# A helical minibinder against a bacterial response regulatory domain

The starting design was a 64-residue minibinder that laid two helices against its target, a bacterial response regulatory domain-containing protein. All structures and outcomes here came from computation, and no affinity was measured.

Target sequence: MLVEDDRSIRRYLEVILQRAGYSVITAADGLEAMKAALASRIDAVVTDAIMPHLNGYELCRFLRHHPKFASLPVVLLSGLEHAQAASATDRADIYLSKPVRPDELTNCLARLLLKAA

Starting design: NPEEEAWRRFFRYMGRLLRRLVRKMRRARREGNKEEADEYLRPIDELRDLVEEQKEERMRRLRQ

The predicted pose of the binder on its target:
């Protein structure tokens, strides 16, 4: 699942992931993402850290606290690693800086999904 | 039961999240920012509905 509130950035990242062979579900904010995770089969989440109201750190905490998603791979797109990670149990698996390079994103996902398998 | 413990942690977290959103909405109202306060109404309502759905999901899983 790809979570990004900026429509242009969301489309750019979606195309990168589709070209790498992923099936992509998109969400425009943290609330939409929470609902989509409950309604669909998700193998990994790529989310922007900064979003209105329910941000990517909050989405990550939601997933980590849910019995079904506690081990779900999460990539957080943030300019600052550790900036809001208050607890080790609430952390994403990988923190990527913006702007996101295509190979950087696809390489980290391939590694996470292989390790989760 | 590890699954029951996980559900307890989840609902505790959801309670904290909902309380935080309500506090932010009330703060915006006190400051006269009615438009900002109204932006929290939908997220609060939808998260409450989500919590109720997950209580039903917990009951289904525990009865198996």
């Amino acid at each position: 699942m790809l979570v990004e509130d900026d429509r242009s950035i969301r489309r750019y990242l979606e195309v990168i992931l589709q070209r790498a062979g992923y099936s992509v579900i998109t969400a425009a904010d943290g609330l939409e993402a929470m609902k989509a995770a409950l309604a669909s089969r998700i193998d990994a989440v790529v989310t922007d850290a900064i979003m209105p109201h329910l941000n990517g750190y909050e989405l990550c905490r939601f997933l980590r606290h849910h019995p079904k998603f506690a081990s779900l791979p999460v990539v957080l797109l943030s300019g600052l690693e550790h900036a809001q990670a208050a607890s080790a149990t609430d952390r994403a698996d990988i923190y990527l800086s913006k702007p996101v390079r295509p190979d950087e994103l696809t390489n980290c996902l391939a590694r996470l999904l292989l390790k989760a398998a | 039961n590890p699954e029951e413990e996980a559900w307890r942690r989840f609902f505790r977290y959801m309670g904290r999240l909902l309380r935080r959103l309500v506090r932010k909405m009330r703060r915006a109202r006190r400051e006269g920012n009615k438009e900002e306060a109204d932006e929290y109404l939908r997220p609060i309502d939808e998260l409450r509905d989500l919590v109720e759905e997950q209580k039903e999901e917990r009951m289904r899983r525990l009865r198996q």

The binder's first helix ran along the target's Glu58, Arg61, Phe62 and His65 and reached the loop holding His66 and Pro67. Its second helix covered the target's Leu31, Lys35 and Leu38, as well as His53 and Leu54 in another loop. Each step tested one replacement in the running best, initially this design.

## The second helix near the target's Lys35

We begin with p.Leu50Met, at a binder leucine that rested on the target's Leu38 and Phe62. Against the target, this variant was predicted to perform better than the starting design, and it became the running best. Methionine kept those contacts and added the target's Met34 and Lys35, probably because its longer, flexible chain reached further across the patch.

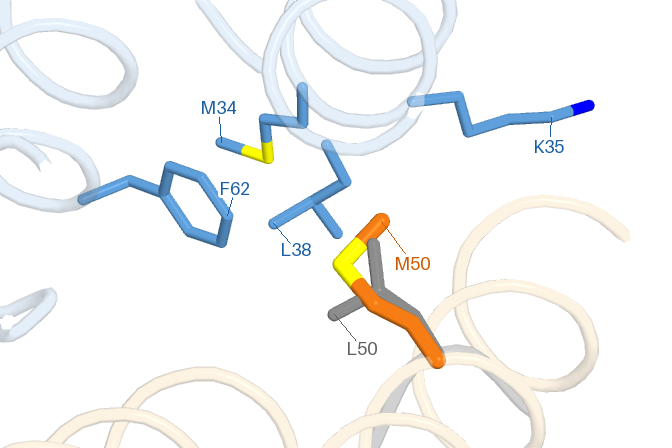
p.Leu50Met beside the target's Met34, Lys35, Leu38 and Phe62, with the old side chain gray, the new one orange and target residues blue. The close-ups each come from a single predicted structure, whose polar contacts are dashed; the text counts only contacts that most of the models share.

Next came p.Glu46Gln, where the glutamate touched the target's Leu31 and formed a salt bridge with Lys35. When it was introduced, predicted binding held steady, and Glu46 stayed. Glutamine still touched Leu31 and hydrogen-bonded to Lys35, so a neutral polar partner apparently sufficed.

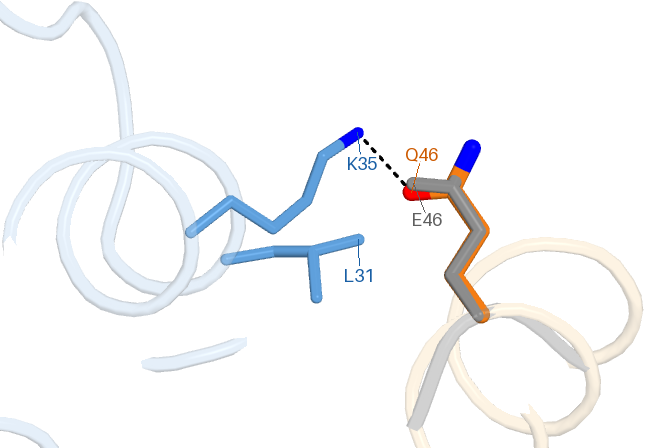
p.Glu46Gln with the target's Leu31 and Lys35.

## Around the target's Phe62 and its flanking loops

In the first helix, p.Tyr13Phe altered a tyrosine that lay against the target's Arg61, Phe62 and His65 and hydrogen-bonded to Glu58 and the backbone of Phe62. With it in place, the target was predicted to be engaged less well than by the running best. Phenylalanine preserved the packing but lost the hydrogen bonds, suggesting that the hydroxyl mattered.

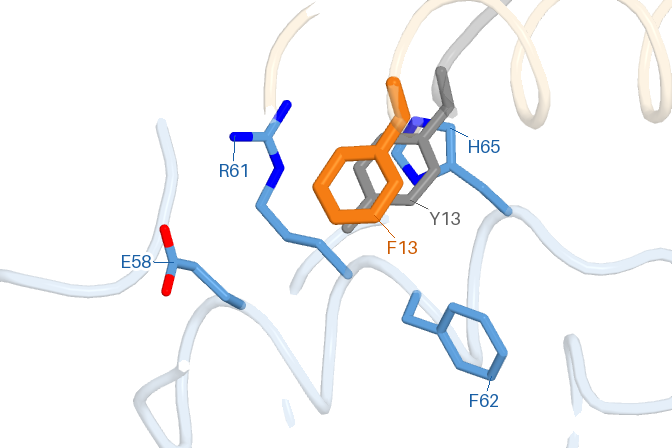
p.Tyr13Phe with the target's Glu58, Arg61, Phe62 and His65.

In the second helix, p.Glu39Lys reversed the charge of a residue that touched and hydrogen-bonded to the target's His53. The prediction: no change in binding, so the glutamate remained. Lysine leaned on His53 without the hydrogen bond, which therefore seemed dispensable.

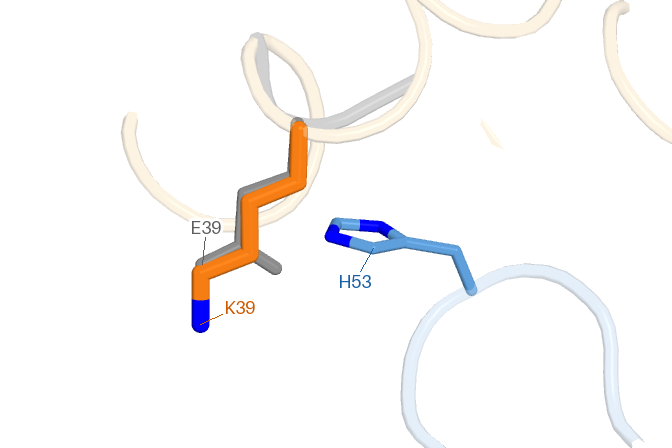
p.Glu39Lys with the target's His53.

Near the binder's N-terminus, p.Ala6Trp enlarged a residue that sat against the target's Pro67. Relative to the running best, it greatly weakened the predicted association. Tryptophan touched Pro67 and reached the target's Ala70, but the binder's Trp7 lost the target's His66, and its Phe10 lost Pro67. The bulky ring may have pushed its neighbors off the loop.

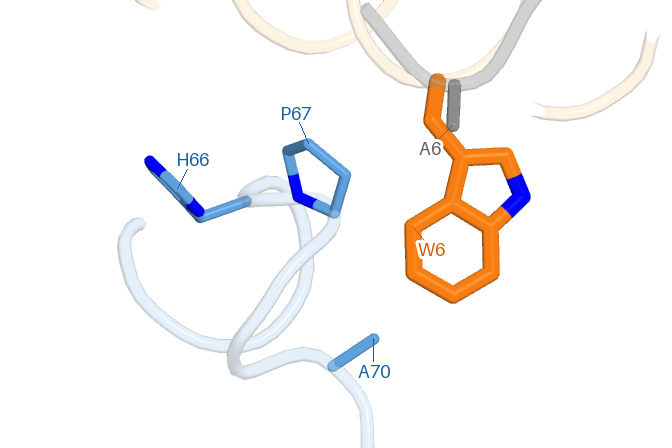
p.Ala6Trp with the target's His66, Pro67 and Ala70.

One turn along, p.Phe10Met replaced a ring nestled among the target's Phe62, His65, His66 and Pro67. This variant was predicted to perform far worse than the running best. Methionine gave up Pro67, and the binder's Tyr13 lost its hydrogen bond to the target's Glu58. A flat, rigid ring probably seated this helix as a flexible chain could not.

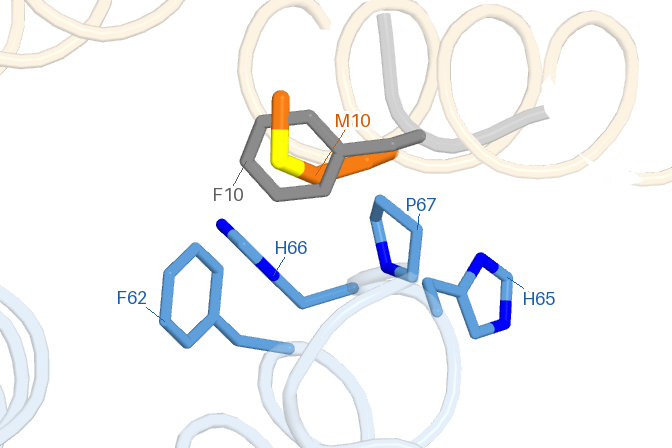
p.Phe10Met with the target's Phe62, His65, His66 and Pro67.

The step p.Tyr13His returned to the tyrosine that bonded to the target's Glu58 and Phe62 backbone and packed along Arg61, Phe62 and His65. When it was introduced, computed binding declined steeply. Histidine hydrogen-bonded to Arg61 and His65 instead, but lost Glu58 and Phe62 and packed only on His65. Taken with the phenylalanine result, this suggested that the site needed both a large ring and a far-reaching hydroxyl.

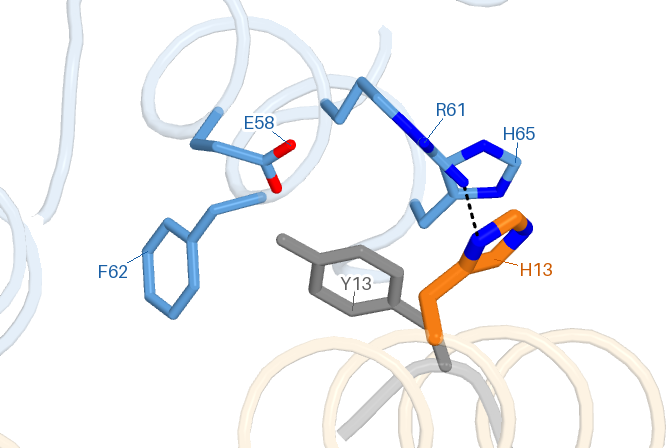
p.Tyr13His with the target's Glu58, Arg61, Phe62 and His65.

Then p.Arg16Gly removed a binder side chain that only grazed the target's His65. With it in place, the modelled complex held together about as well as the running best, which stayed unchanged. Glycine made no lasting contact with the target, and the arginine had presumably contributed little.

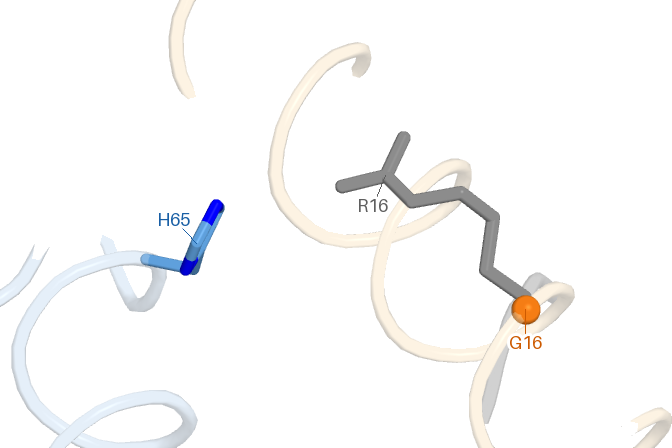
p.Arg16Gly with the target's His65.

## Around the target's Leu31, His53 and Leu54

In the second helix, p.Leu47Phe put a ring where leucine had rested on the target's Leu31. The prediction: a much worse binder. Phenylalanine touched both Leu31 and the target's Leu54, yet the binder's Phe10 lost the target's Pro67, and its Tyr13 lost the bond to Glu58. The extra bulk may have shifted the whole binder.

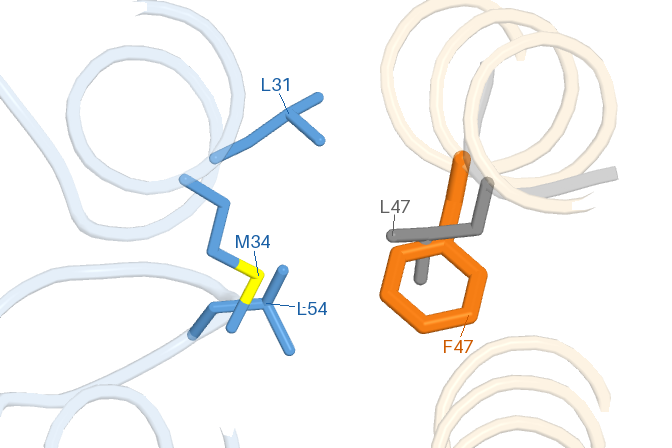
p.Leu47Phe with the target's Leu31, Met34 and Leu54.

A turn earlier, p.Pro43Ile replaced a proline that also touched the target's Leu31. Relative to the running best, it strengthened the predicted association, and it was carried forward alongside Met50. Isoleucine settled against the target's His53 and Leu54, while the binder's Glu36 gained a hydrogen bond to His53. The binder's Arg42 also no longer sat close to the target's like-charged Lys35. Better packing on the loop may explain the gain, as may relief of the strain proline puts on a helix.

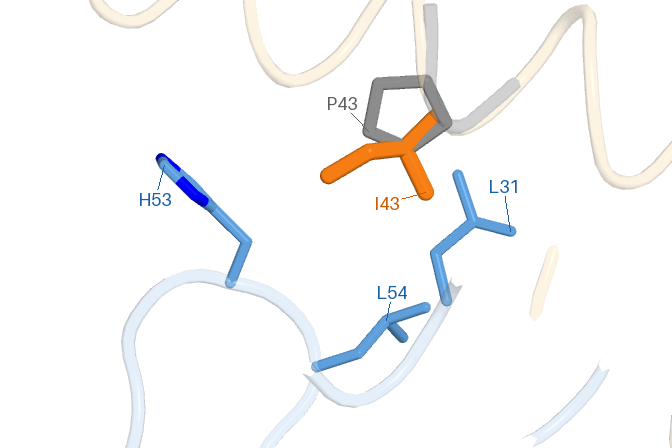
p.Pro43Ile with the target's Leu31, His53 and Leu54.

## Across both binder helices

In the first helix, p.Met14Phe changed a residue lying against the target's Phe62. This variant was predicted to perform worse than the new running best. Phenylalanine still touched Phe62, and the binder's Ile43 even gained the target's Leu31, so the contacts did not explain the decline.

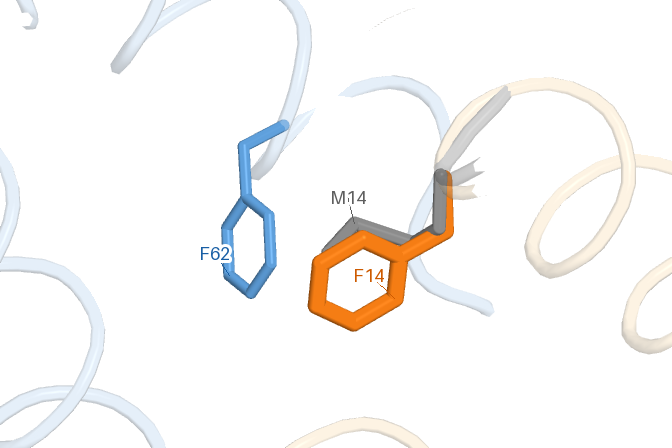
p.Met14Phe with the target's Phe62.

With p.Leu47Val, the binder leucine resting on the target's Leu31 was shortened. Predicted binding held steady, and Leu47 stayed. Valine merely brushed Leu31, and the binder's Leu21 and Met50 lost the target's Leu54 and Lys35, respectively. This position seemed to tolerate a smaller side chain far more readily than a larger one.

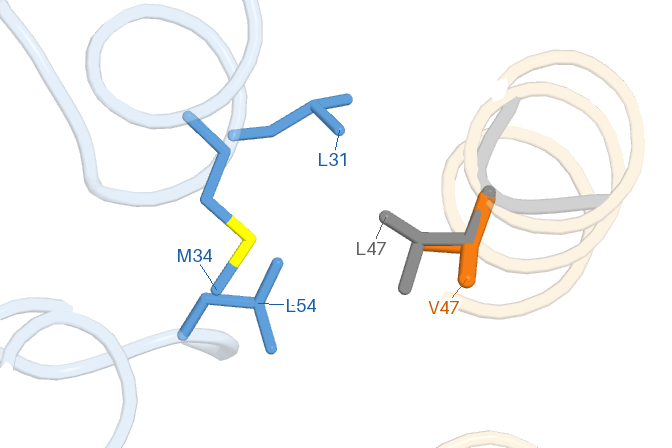
p.Leu47Val with the target's Leu31, Met34 and Leu54.

The replacement p.Glu39Lys then recurred, now with Ile43 present and the glutamate simply touching the target's His53. The target was predicted to be engaged about as well as by the running best, and lysine was not adopted. It kept the His53 contact, which the binder's Glu36 now shared by packing there too. Again, the sign of the charge appeared unimportant.

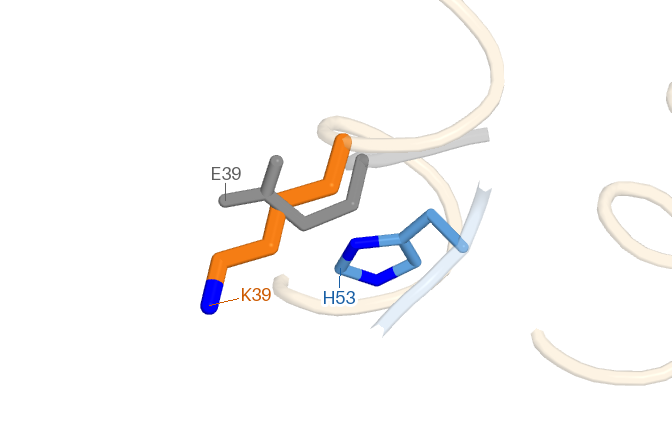
p.Glu39Lys in the Ile43 background, with the target's His53.

Next, p.Ala6Val revisited the binder alanine beside the target's Pro67. The prediction: no change in binding, so alanine remained. Valine touched Pro67 and left the neighboring contacts intact, suggesting room for a modest side chain, though not for tryptophan.

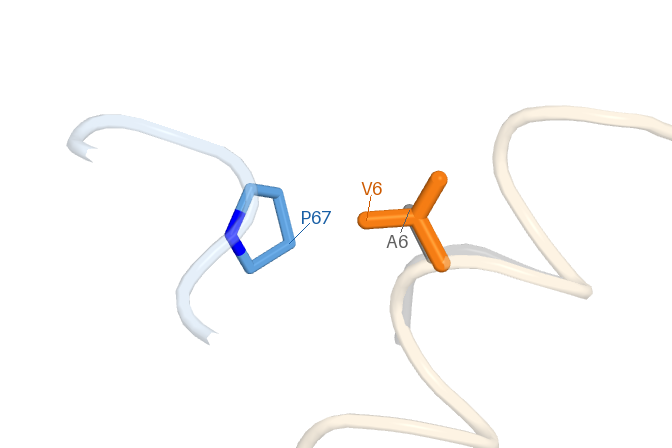
p.Ala6Val with the target's Pro67.

The step p.Glu39Ser shortened the binder residue leaning on the target's His53. Relative to the running best, it did not appreciably alter the predicted association and was not kept. Serine also touched His53, so neither length nor charge seemed to count for much here.

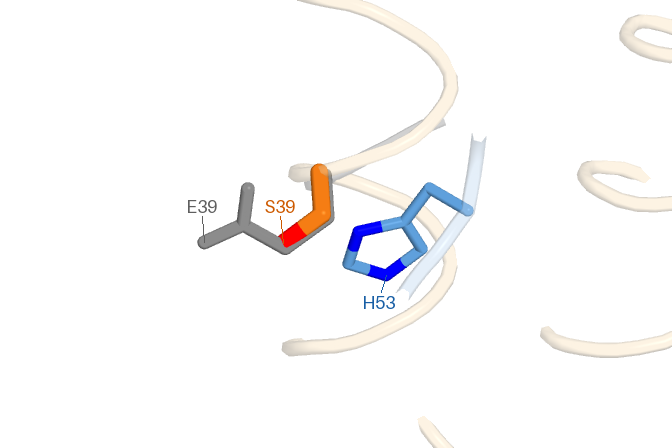
p.Glu39Ser with the target's His53.

In the first helix, p.Leu17Ile swapped a leucine packed against the target's Glu58 for its isomer. This variant was predicted to perform worse than the running best. Isoleucine left Glu58 and only skimmed the target's Met34 and Leu54. The binder's Arg20 gained a hydrogen bond to the target's His53 backbone, but its Tyr13 lost those to Glu58 and the Phe62 backbone, and its Phe10 lost Pro67. Branching nearer the backbone probably changed how the helix sat.

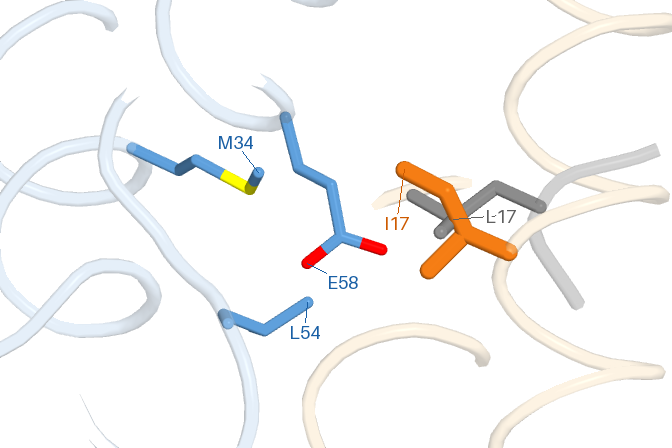
p.Leu17Ile with the target's Met34, Leu54 and Glu58.

In the second helix, p.Ile43Trp enlarged the residue packed on the target's His53 and Leu54. When it was introduced, predicted binding declined sharply. Tryptophan kept those contacts and added the target's Asp29 and Leu31. However, the binder's Leu21 lost Leu54, its Glu36 lost the bond to His53, and its Tyr13 lost the bond to the target's Phe62 backbone. The ring was probably too large for a space that suited isoleucine.

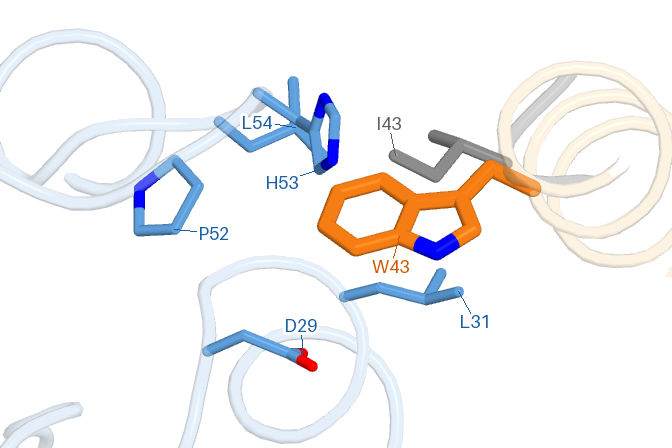
p.Ile43Trp with the target's Asp29, Leu31, Pro52, His53 and Leu54.

## The whole interface

The best design overall carried p.Pro43Ile/p.Leu50Met. It was predicted to bind far better than the starting design, with a confidently modelled interface.

Final design: NPEEEAWRRFFRYMGRLLRRLVRKMRRARREGNKEEADEYLRIIDELRDMVEEQKEERMRRLRQ

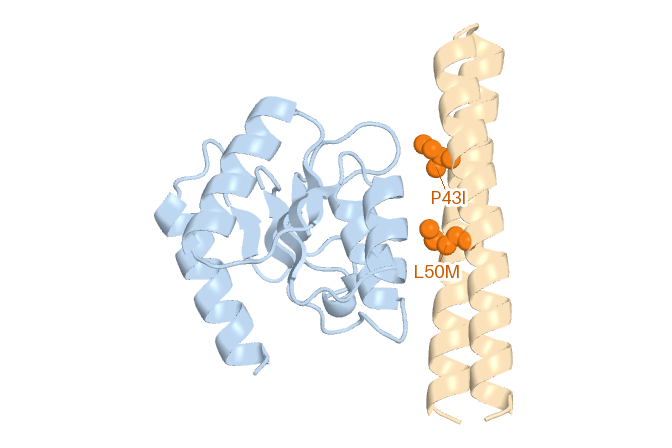
The final complex, with the target pale blue, the binder pale orange and the side chains that differ from the start as orange spheres.

On the binder's first helix, the predictions favored phenylalanine at 10, among the target's Phe62, His65, His66 and Pro67, and tyrosine at 13, hydrogen-bonded to Glu58. They preferred methionine to phenylalanine at 14, and leucine to isoleucine at 17. On the second helix, they favored flexible methionine at 50, spanning the target's Met34, Lys35, Leu38 and Phe62, and medium-sized isoleucine at 43, against His53 and Leu54.

Elsewhere the predictions were more lenient, accepting alanine or valine at binder position 6, glycine at 16, either charge or serine at 39, glutamate or glutamine at 46, and leucine or valine at 47. They argued against giving up Phe10 or Tyr13, and against bulky aromatic rings at 6, 43 and 47, where added local contacts came with losses elsewhere in the interface.